# Nanobody design against the DNA mismatch repair protein MutS

Target, MutS from Gammaproteobacteria: MEDEQQALEDMFSDEYIPLDLQPGDVLSYMRPGVQHRVFNKLKRGEYRVAAELDLHGLNAKQARVYLAEFLVTIYPLRGECVRIIHGKGNRSDHRGPVLKIKINNWLRQHDRVQAFHSARQIDGGTGAVYVLLKR

Starting nanobody: QVQLQESGGGLVQAGGSLRLSCAASRSTLSFFDMNWYRQPPGMQRELVATITHDGSTNYADSVKGRFTISRDRARNTVYLQMNSLKPEDTGVYYCNAGGRNSILRLTGDYWGQGTQVTVSS

Here is the predicted structure of the unmutated complex.
Amino acid sequence: MEDEQQALEDMFSDEYIPLDLQPGDVLSYMRPGVQHRVFNKLKRGEYRVAAELDLHGLNAKQARVYLAEFLVTIYPLRGECVRIIHGKGNRSDHRGPVLKIKINNWLRQHDRVQAFHSARQIDGGTGAVYVLLKR
Amino acid sequence: QVQLQESGGGLVQAGGSLRLSCAASRSTLSFFDMNWYRQPPGMQRELVATITHDGSTNYADSVKGRFTISRDRARNTVYLQMNSLKPEDTGVYYCNAGGRNSILRLTGDYWGQGTQVTVSS
Repeated sequence: MEDEQQALEDMFSDEYIPLDLQPGDVLSYMRPGVQHRVFNKLKRGEYRVAAELDLHGLNAKQARVYLAEFLVTIYPLRGECVRIIHGKGNRSDHRGPVLKIKINNWLRQHDRVQAFHSARQIDGGTGAVYVLLKR
Repeated sequence: QVQLQESGGGLVQAGGSLRLSCAASRSTLSFFDMNWYRQPPGMQRELVATITHDGSTNYADSVKGRFTISRDRARNTVYLQMNSLKPEDTGVYYCNAGGRNSILRLTGDYWGQGTQVTVSS
């Protein structure tokens, strides 16, 4: 009974993640209704970063809890974003960039997430994302 | 929005004990470093104890061996057990969720409203 409930939750979270995401790939997401002008500003790092969360090196279970808590806790006032550091598997990791893959999926499904894009190189590059949150 | 609520303060005789509690009303506290501060009468607020998000603890020299900070993650509550209380422990005790640590960077901290502790001689 608990195993069946857990399997349904796991199926929701993990089985739909694209497995071909590479460490250097750009993450890019724009919810319908977000203007290209807004998305381009986010991509260029031109929104003020109100908060940061560094999840690199954490296991997926811990990272999911911390990300969920972070998104509940942060209430940007206007035109603000957050930066999430997830890493890209810098060493030879034959399992791929597990957190990068999972964070891409989790953020796309979260109601408060309007858009996200991999950070500029100075802000972590393809190991981090700028995330624009709904007020 | 994290809202912190302290409880457990009061009047106690020197040598006595009190246990302070700090609970969040709207959020888990799992990634925060949690702190207790106190403000003695006429003095600046000072750090008393810390428990980091990964469980390490640290104490001000003035309270080492007498005070113990702990965290109950299931109840989303942080405690300060205060033993062998002295008149100089008198003050308003504040719970604080630190906005900066190894995994977290916010623009500011979250503070409770404080609870009065009075130790009579």

The site combines a helical face of the target (Tyr66, Glu69, Phe70, Thr73) with a neighbouring strand (Ala51 to Asp54). Initially, the nanobody's CDR1 gathers around Glu69, while CDR3 pairs with the strand. Numbering is sequential along each chain, not an antibody scheme, and all substitutions are in the nanobody. Nothing here is measured: structures and effects on binding alike are computed.

Step 1. As far as predicted binding goes, Thr28→Asn + Phe31→Ile is beneficial. In CDR1, Asn28 rests against target Glu69 and hydrogen-bonds to it through the backbone. Ile31, though smaller than phenylalanine, still covers target Tyr66, Glu69 and Phe70, so an aromatic ring seems unnecessary there. Binder Ser30 loses a hydrogen bond to Glu69, but binder Phe32 reaches target Thr73. The pair becomes the baseline.

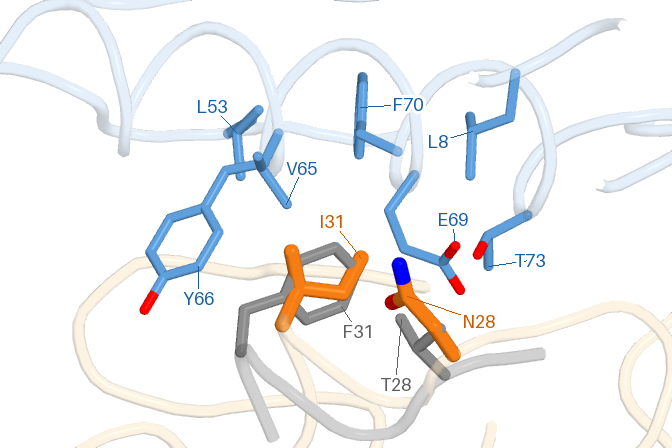
Thr28→Asn + Phe31→Ile near target Tyr66, Glu69 and Phe70, with old side chains gray, new ones orange and target residues blue. Each close-up shows one of several predicted models, with close polar atoms joined by dashes; the text goes by what most predictions agree on, which may be fewer bonds.

Step 2. Ser102→Lys + Arg105→Gly appears, in the model, to impair binding severely, and no reliable pose emerges. In CDR3, Ser102 only grazes target Asp54, whereas Arg105 pairs backbones with target Glu52 and forms a salt bridge to it. Glycine removes that charge and may loosen the strand pairing, although the lysine could also contribute.

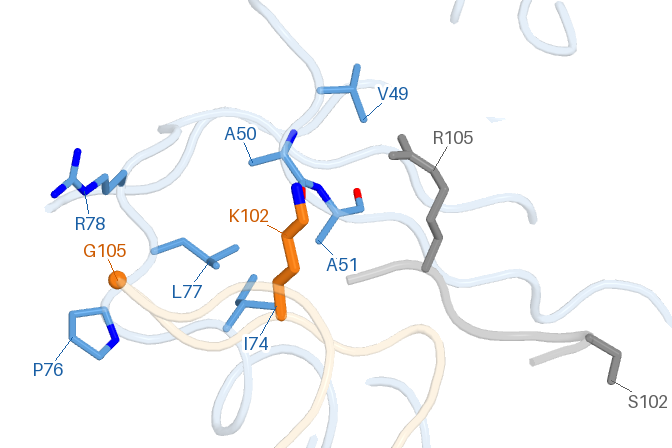
Ser102→Lys + Arg105→Gly laid onto the baseline pose, near target Val49, Ala50, Ala51 and Ile74.

Step 3. Given Asn28→Ile + Leu29→Phe, the model expects improved binding. Ile28 gives up asparagine's backbone hydrogen bond and only brushes target Glu69 and Thr73; Phe29, like the leucine, hardly meets Glu69. The gains lie elsewhere: binder Val2 and Arg26 settle against target Thr73, and Arg26 hydrogen-bonds to the backbone of target Val72. The substitutions may act by reshaping CDR1. Both carry forward.

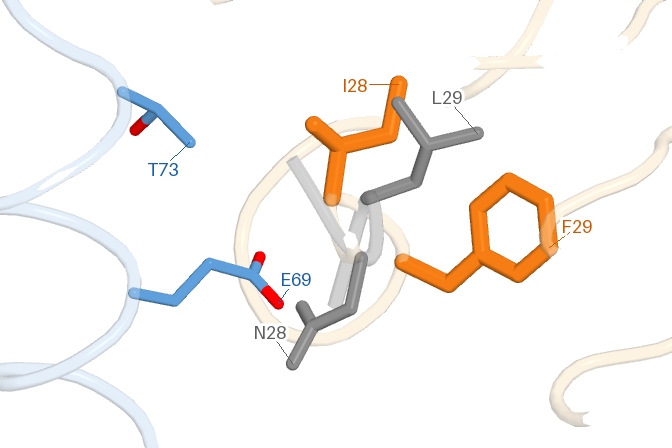
Asn28→Ile + Leu29→Phe beside target Glu69 and Thr73, with the old binder laid onto the new pose.

Step 4. Modelling suggests that, upon Ile28→Thr + Ser30→Phe, the binder loses affinity. Thr28 adds a backbone hydrogen bond to target Glu69, and Phe30 spreads across target Gln5, Leu8, Val65, Tyr66 and Glu69. However, phenylalanine cannot supply the hydroxyl bond to Glu69 that Ser30 makes in the current baseline, and binder Val2 and Tyr110 lose their hold on target Thr73. The broader contact apparently does not compensate.

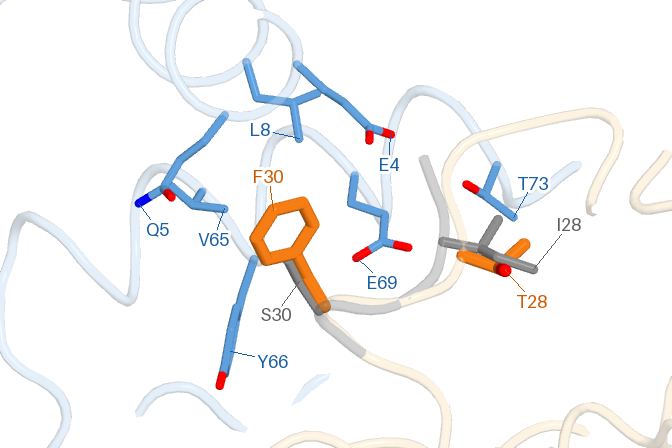
Ile28→Thr + Ser30→Phe among target Gln5, Leu8, Val65, Tyr66 and Glu69.

Step 5. Given Arg26→His + Ile28→His, the variant is expected to fall short of the baseline. His28 lies against target Glu4, Gln5, Leu8 and Glu69 and hydrogen-bonds to Gln5. The shorter His26, though, scarcely reaches target Val72, forfeiting arginine's backbone hydrogen bond and packing. Binder Ser27 and Tyr110 also lose hydrogen bonds, to target Glu69 and Thr73 respectively, which may add to the cost.

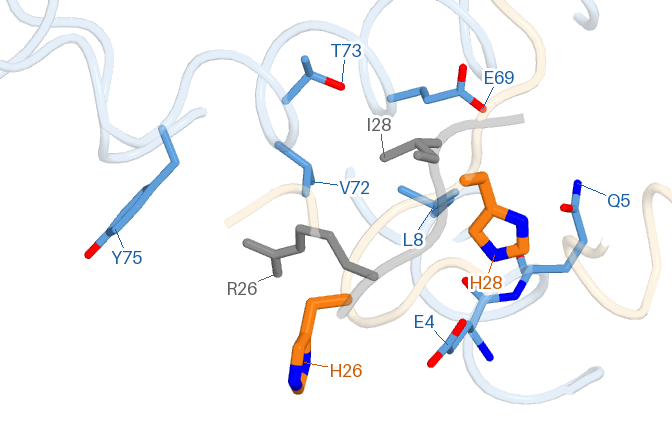
Arg26→His + Ile28→His near target Glu4, Gln5, Glu69, Val72 and Thr73.

Step 6. For predicted binding, His53→Leu + Ile103→Arg is strongly detrimental, leaving no dependable pose. His53, in CDR2, has only marginal contact with target Tyr66. Ile103 packs against that ring while pairing backbones with target Asp54. A long, charged arginine plausibly suits this spot poorly, but its effect cannot be separated from the leucine's.

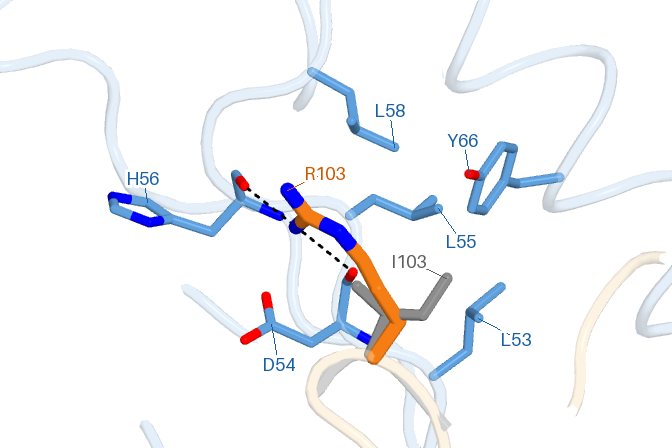
Ile103→Arg near target Leu53, Asp54 and Tyr66.

Step 7. Ser27→Tyr + Ile28→Thr appears to impair modelled binding. Ser27 hydrogen-bonds to target Glu4 and Glu69; the bulkier tyrosine trades both for packing on target Val72. Thr28 remains peripheral. Binder Arg26 and Tyr110 lose their bonds to the backbones of target Val72 and Thr73, suggesting that the disturbance spreads beyond position 27.

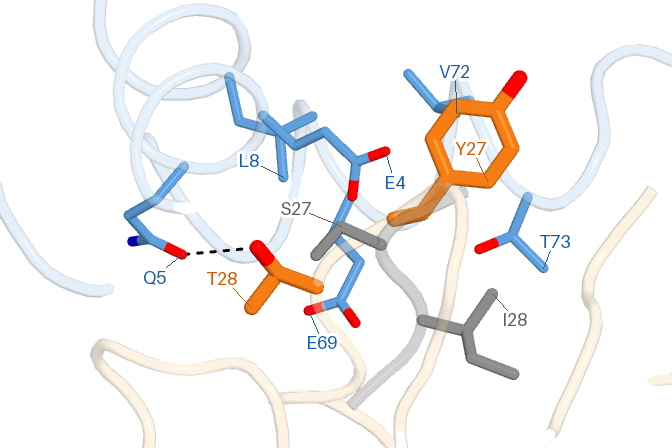
Ser27→Tyr + Ile28→Thr near target Glu4, Glu69, Val72 and Thr73.

Step 8. Given Phe32→Leu + Leu104→Gly, the model expects greatly diminished binding and cannot place the nanobody with confidence. In the baseline, Phe32 leans on target Thr73 and Leu104 on target Phe70. Both substitutions shrink hydrophobic side chains facing the same helix, so lost packing is a likely cause.

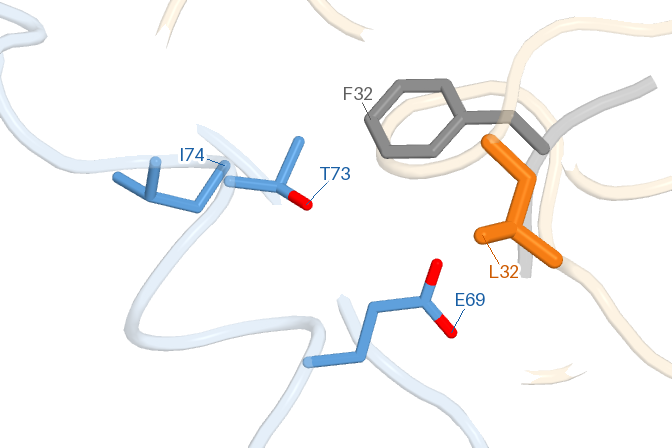
Phe32→Leu beside target Glu69, Thr73 and Ile74.

Step 9. Modelling suggests that, upon His53→Tyr + Leu106→Ala, the binder gains affinity. Tyr53 packs against target Tyr66, which histidine only skims, and binder Ser30 adds contact with target Glu69. Ala106 gives up leucine's packing on target Ile74 and sits lightly by Ala50 and Ala51. The larger ring may drive the gain, or the alanine may let CDR3 settle. This pair becomes the baseline.

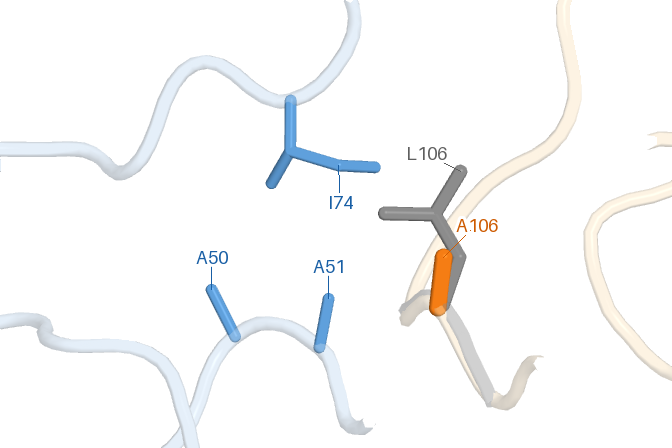
Leu106→Ala beside target Ala50, Ala51 and Ile74.

Step 10. Given Tyr53→Ser + Ile103→Gly, the variant is expected to fall far short of the baseline. The pose changes, and neither new residue keeps a stable contact with the target. Both original side chains rest on target Tyr66, and Ile103 also pairs with target Asp54, so stripping them probably removes an anchor.

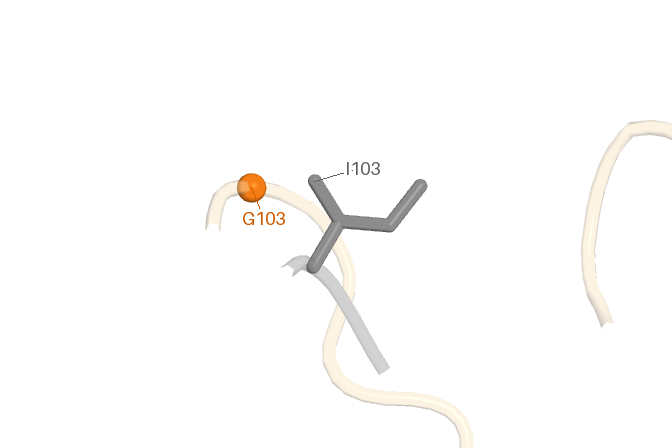
Ile103→Gly with the old binder laid onto the new pose, where no target residue is close enough to draw.

Step 11. In terms of predicted binding, Ser27→Tyr + Tyr53→Leu is highly detrimental, with no trustworthy pose. The pair removes the serine that bonds to target Glu4 and Glu69, and the ring that meets target Tyr66. Tyr27 still allows a pose in step 7, which casts suspicion on the binder's Leu53, though the baselines differ.

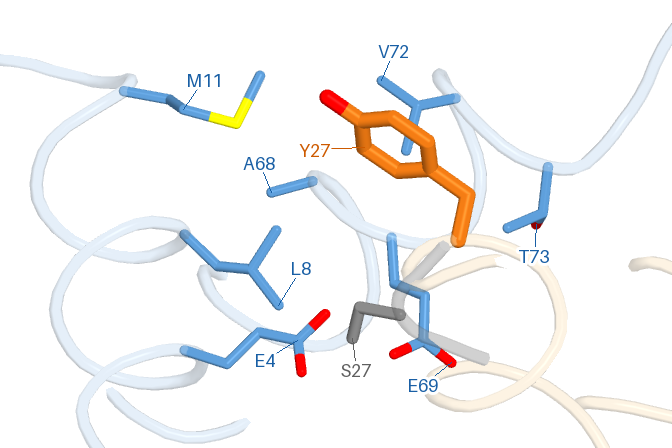
Ser27→Tyr laid onto the baseline pose, near target Glu4, Glu69 and Val72.

Step 12. Phe32→Leu + Ala106→Ser appears to impair computed binding sharply, and the placement is uncertain. Phe32's contact with target Thr73 is again at stake, while serine brings a hydroxyl toward nonpolar target Ala50, Ala51 and Ile74. Leu32 is shared with step 8, hinting that the ring matters.

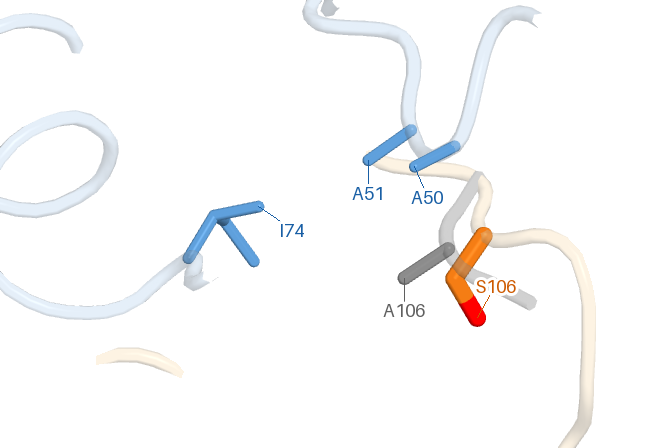
Ala106→Ser beside target Ala50, Ala51 and Ile74.

Step 13. Given Ile28→Asn + Tyr110→Asn, the model expects much weaker binding, without a convincing pose. Ile28 hardly contacts target Glu69, and asparagine is accommodated there in step 1. The likelier cause is in CDR3, where Asn110 may be too short to replace tyrosine's hydrogen bond to the backbone of target Thr73.

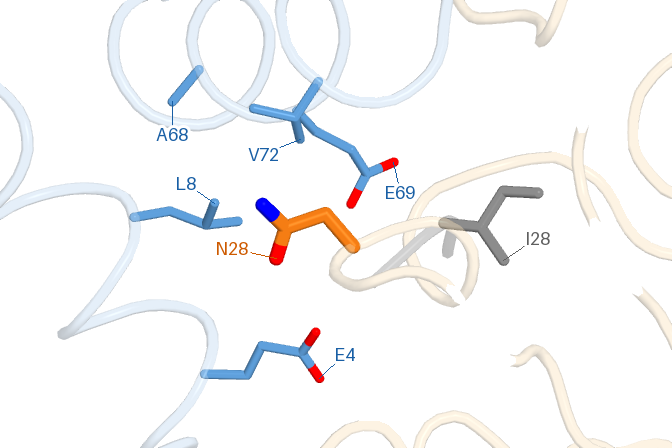
Ile28→Asn laid onto the baseline pose, near target Glu4, Glu69 and Val72.

Step 14. Modelling suggests that, upon Phe32→Asn + Leu104→Met, the binder loses much of its affinity, and no firm pose remains. Polar asparagine replaces the ring on target Thr73, and flexible methionine replaces the branched leucine on target Phe70. Methionine is the milder change, so Phe32's loss is again suspect.

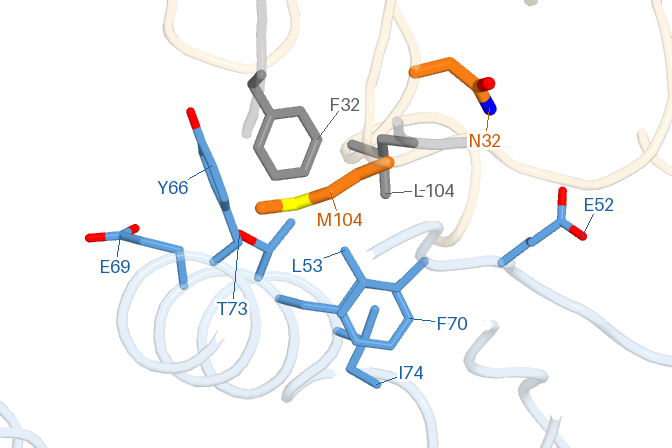
Phe32→Asn + Leu104→Met near target Phe70, Thr73 and Ile74.

Step 15. Given Tyr53→Ser + Ala106→Val, the variant is expected to trail the baseline by a wide margin, with its pose unresolved. Serine removes the ring packed on target Tyr66, while valine adds bulk near target Ala50, Ala51 and Ile74. Since the larger leucine fits at 106 in earlier designs, the missing ring is the more plausible explanation.

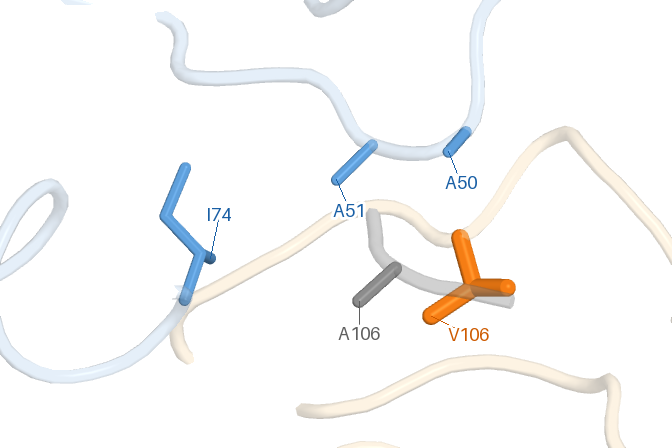
Ala106→Val beside target Ala50, Ala51 and Ile74.

The best design comes from step 9 and differs from the start by Thr28→Ile + Leu29→Phe + Phe31→Ile + His53→Tyr + Leu106→Ala. It is predicted to bind far better, with a confidently modelled interface.

Final nanobody: QVQLQESGGGLVQAGGSLRLSCAASRSIFSIFDMNWYRQPPGMQRELVATITYDGSTNYADSVKGRFTISRDRARNTVYLQMNSLKPEDTGVYYCNAGGRNSILRATGDYWGQGTQVTVSS

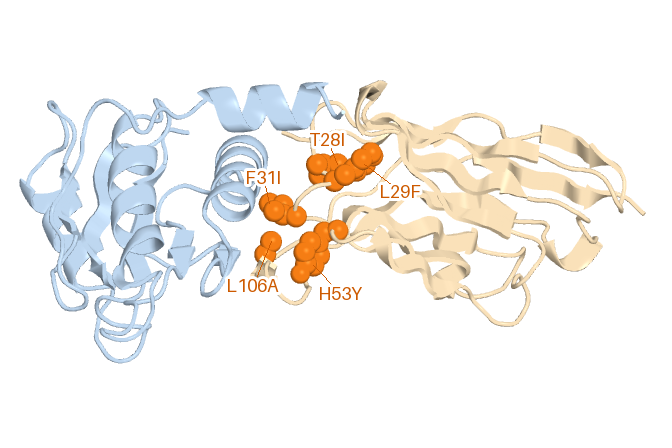
The final complex, with the target pale blue, the binder pale orange and side chains that differ from the start as orange spheres.

Because every step pairs substitutions, individual preferences remain inferences. The predictions favor hydrophobic cover for target Tyr66 and Phe70, supplied by binder Ile31, Tyr53, Ile103 and Leu104. They favor small hydroxyl side chains at binder positions 27 and 30 for bonding to target Glu69. Around target Val72 and Thr73, they favor Phe32's ring and the long reach of Arg26 and Tyr110 to the backbone. Along the strand, binder Ile103, Arg105 and Thr107 pair backbones with target Asp54, Glu52 and Ala50, and a small alanine suffices at binder position 106.

The predictions disfavor glycine at binder positions 103 to 105, loss of the ring at 32 or 53, and bulky replacements for the two CDR1 serines. Extra contact with the target's N-terminal helix does not appear worth giving up the hydrogen bonds to target Glu69, Val72 and Thr73.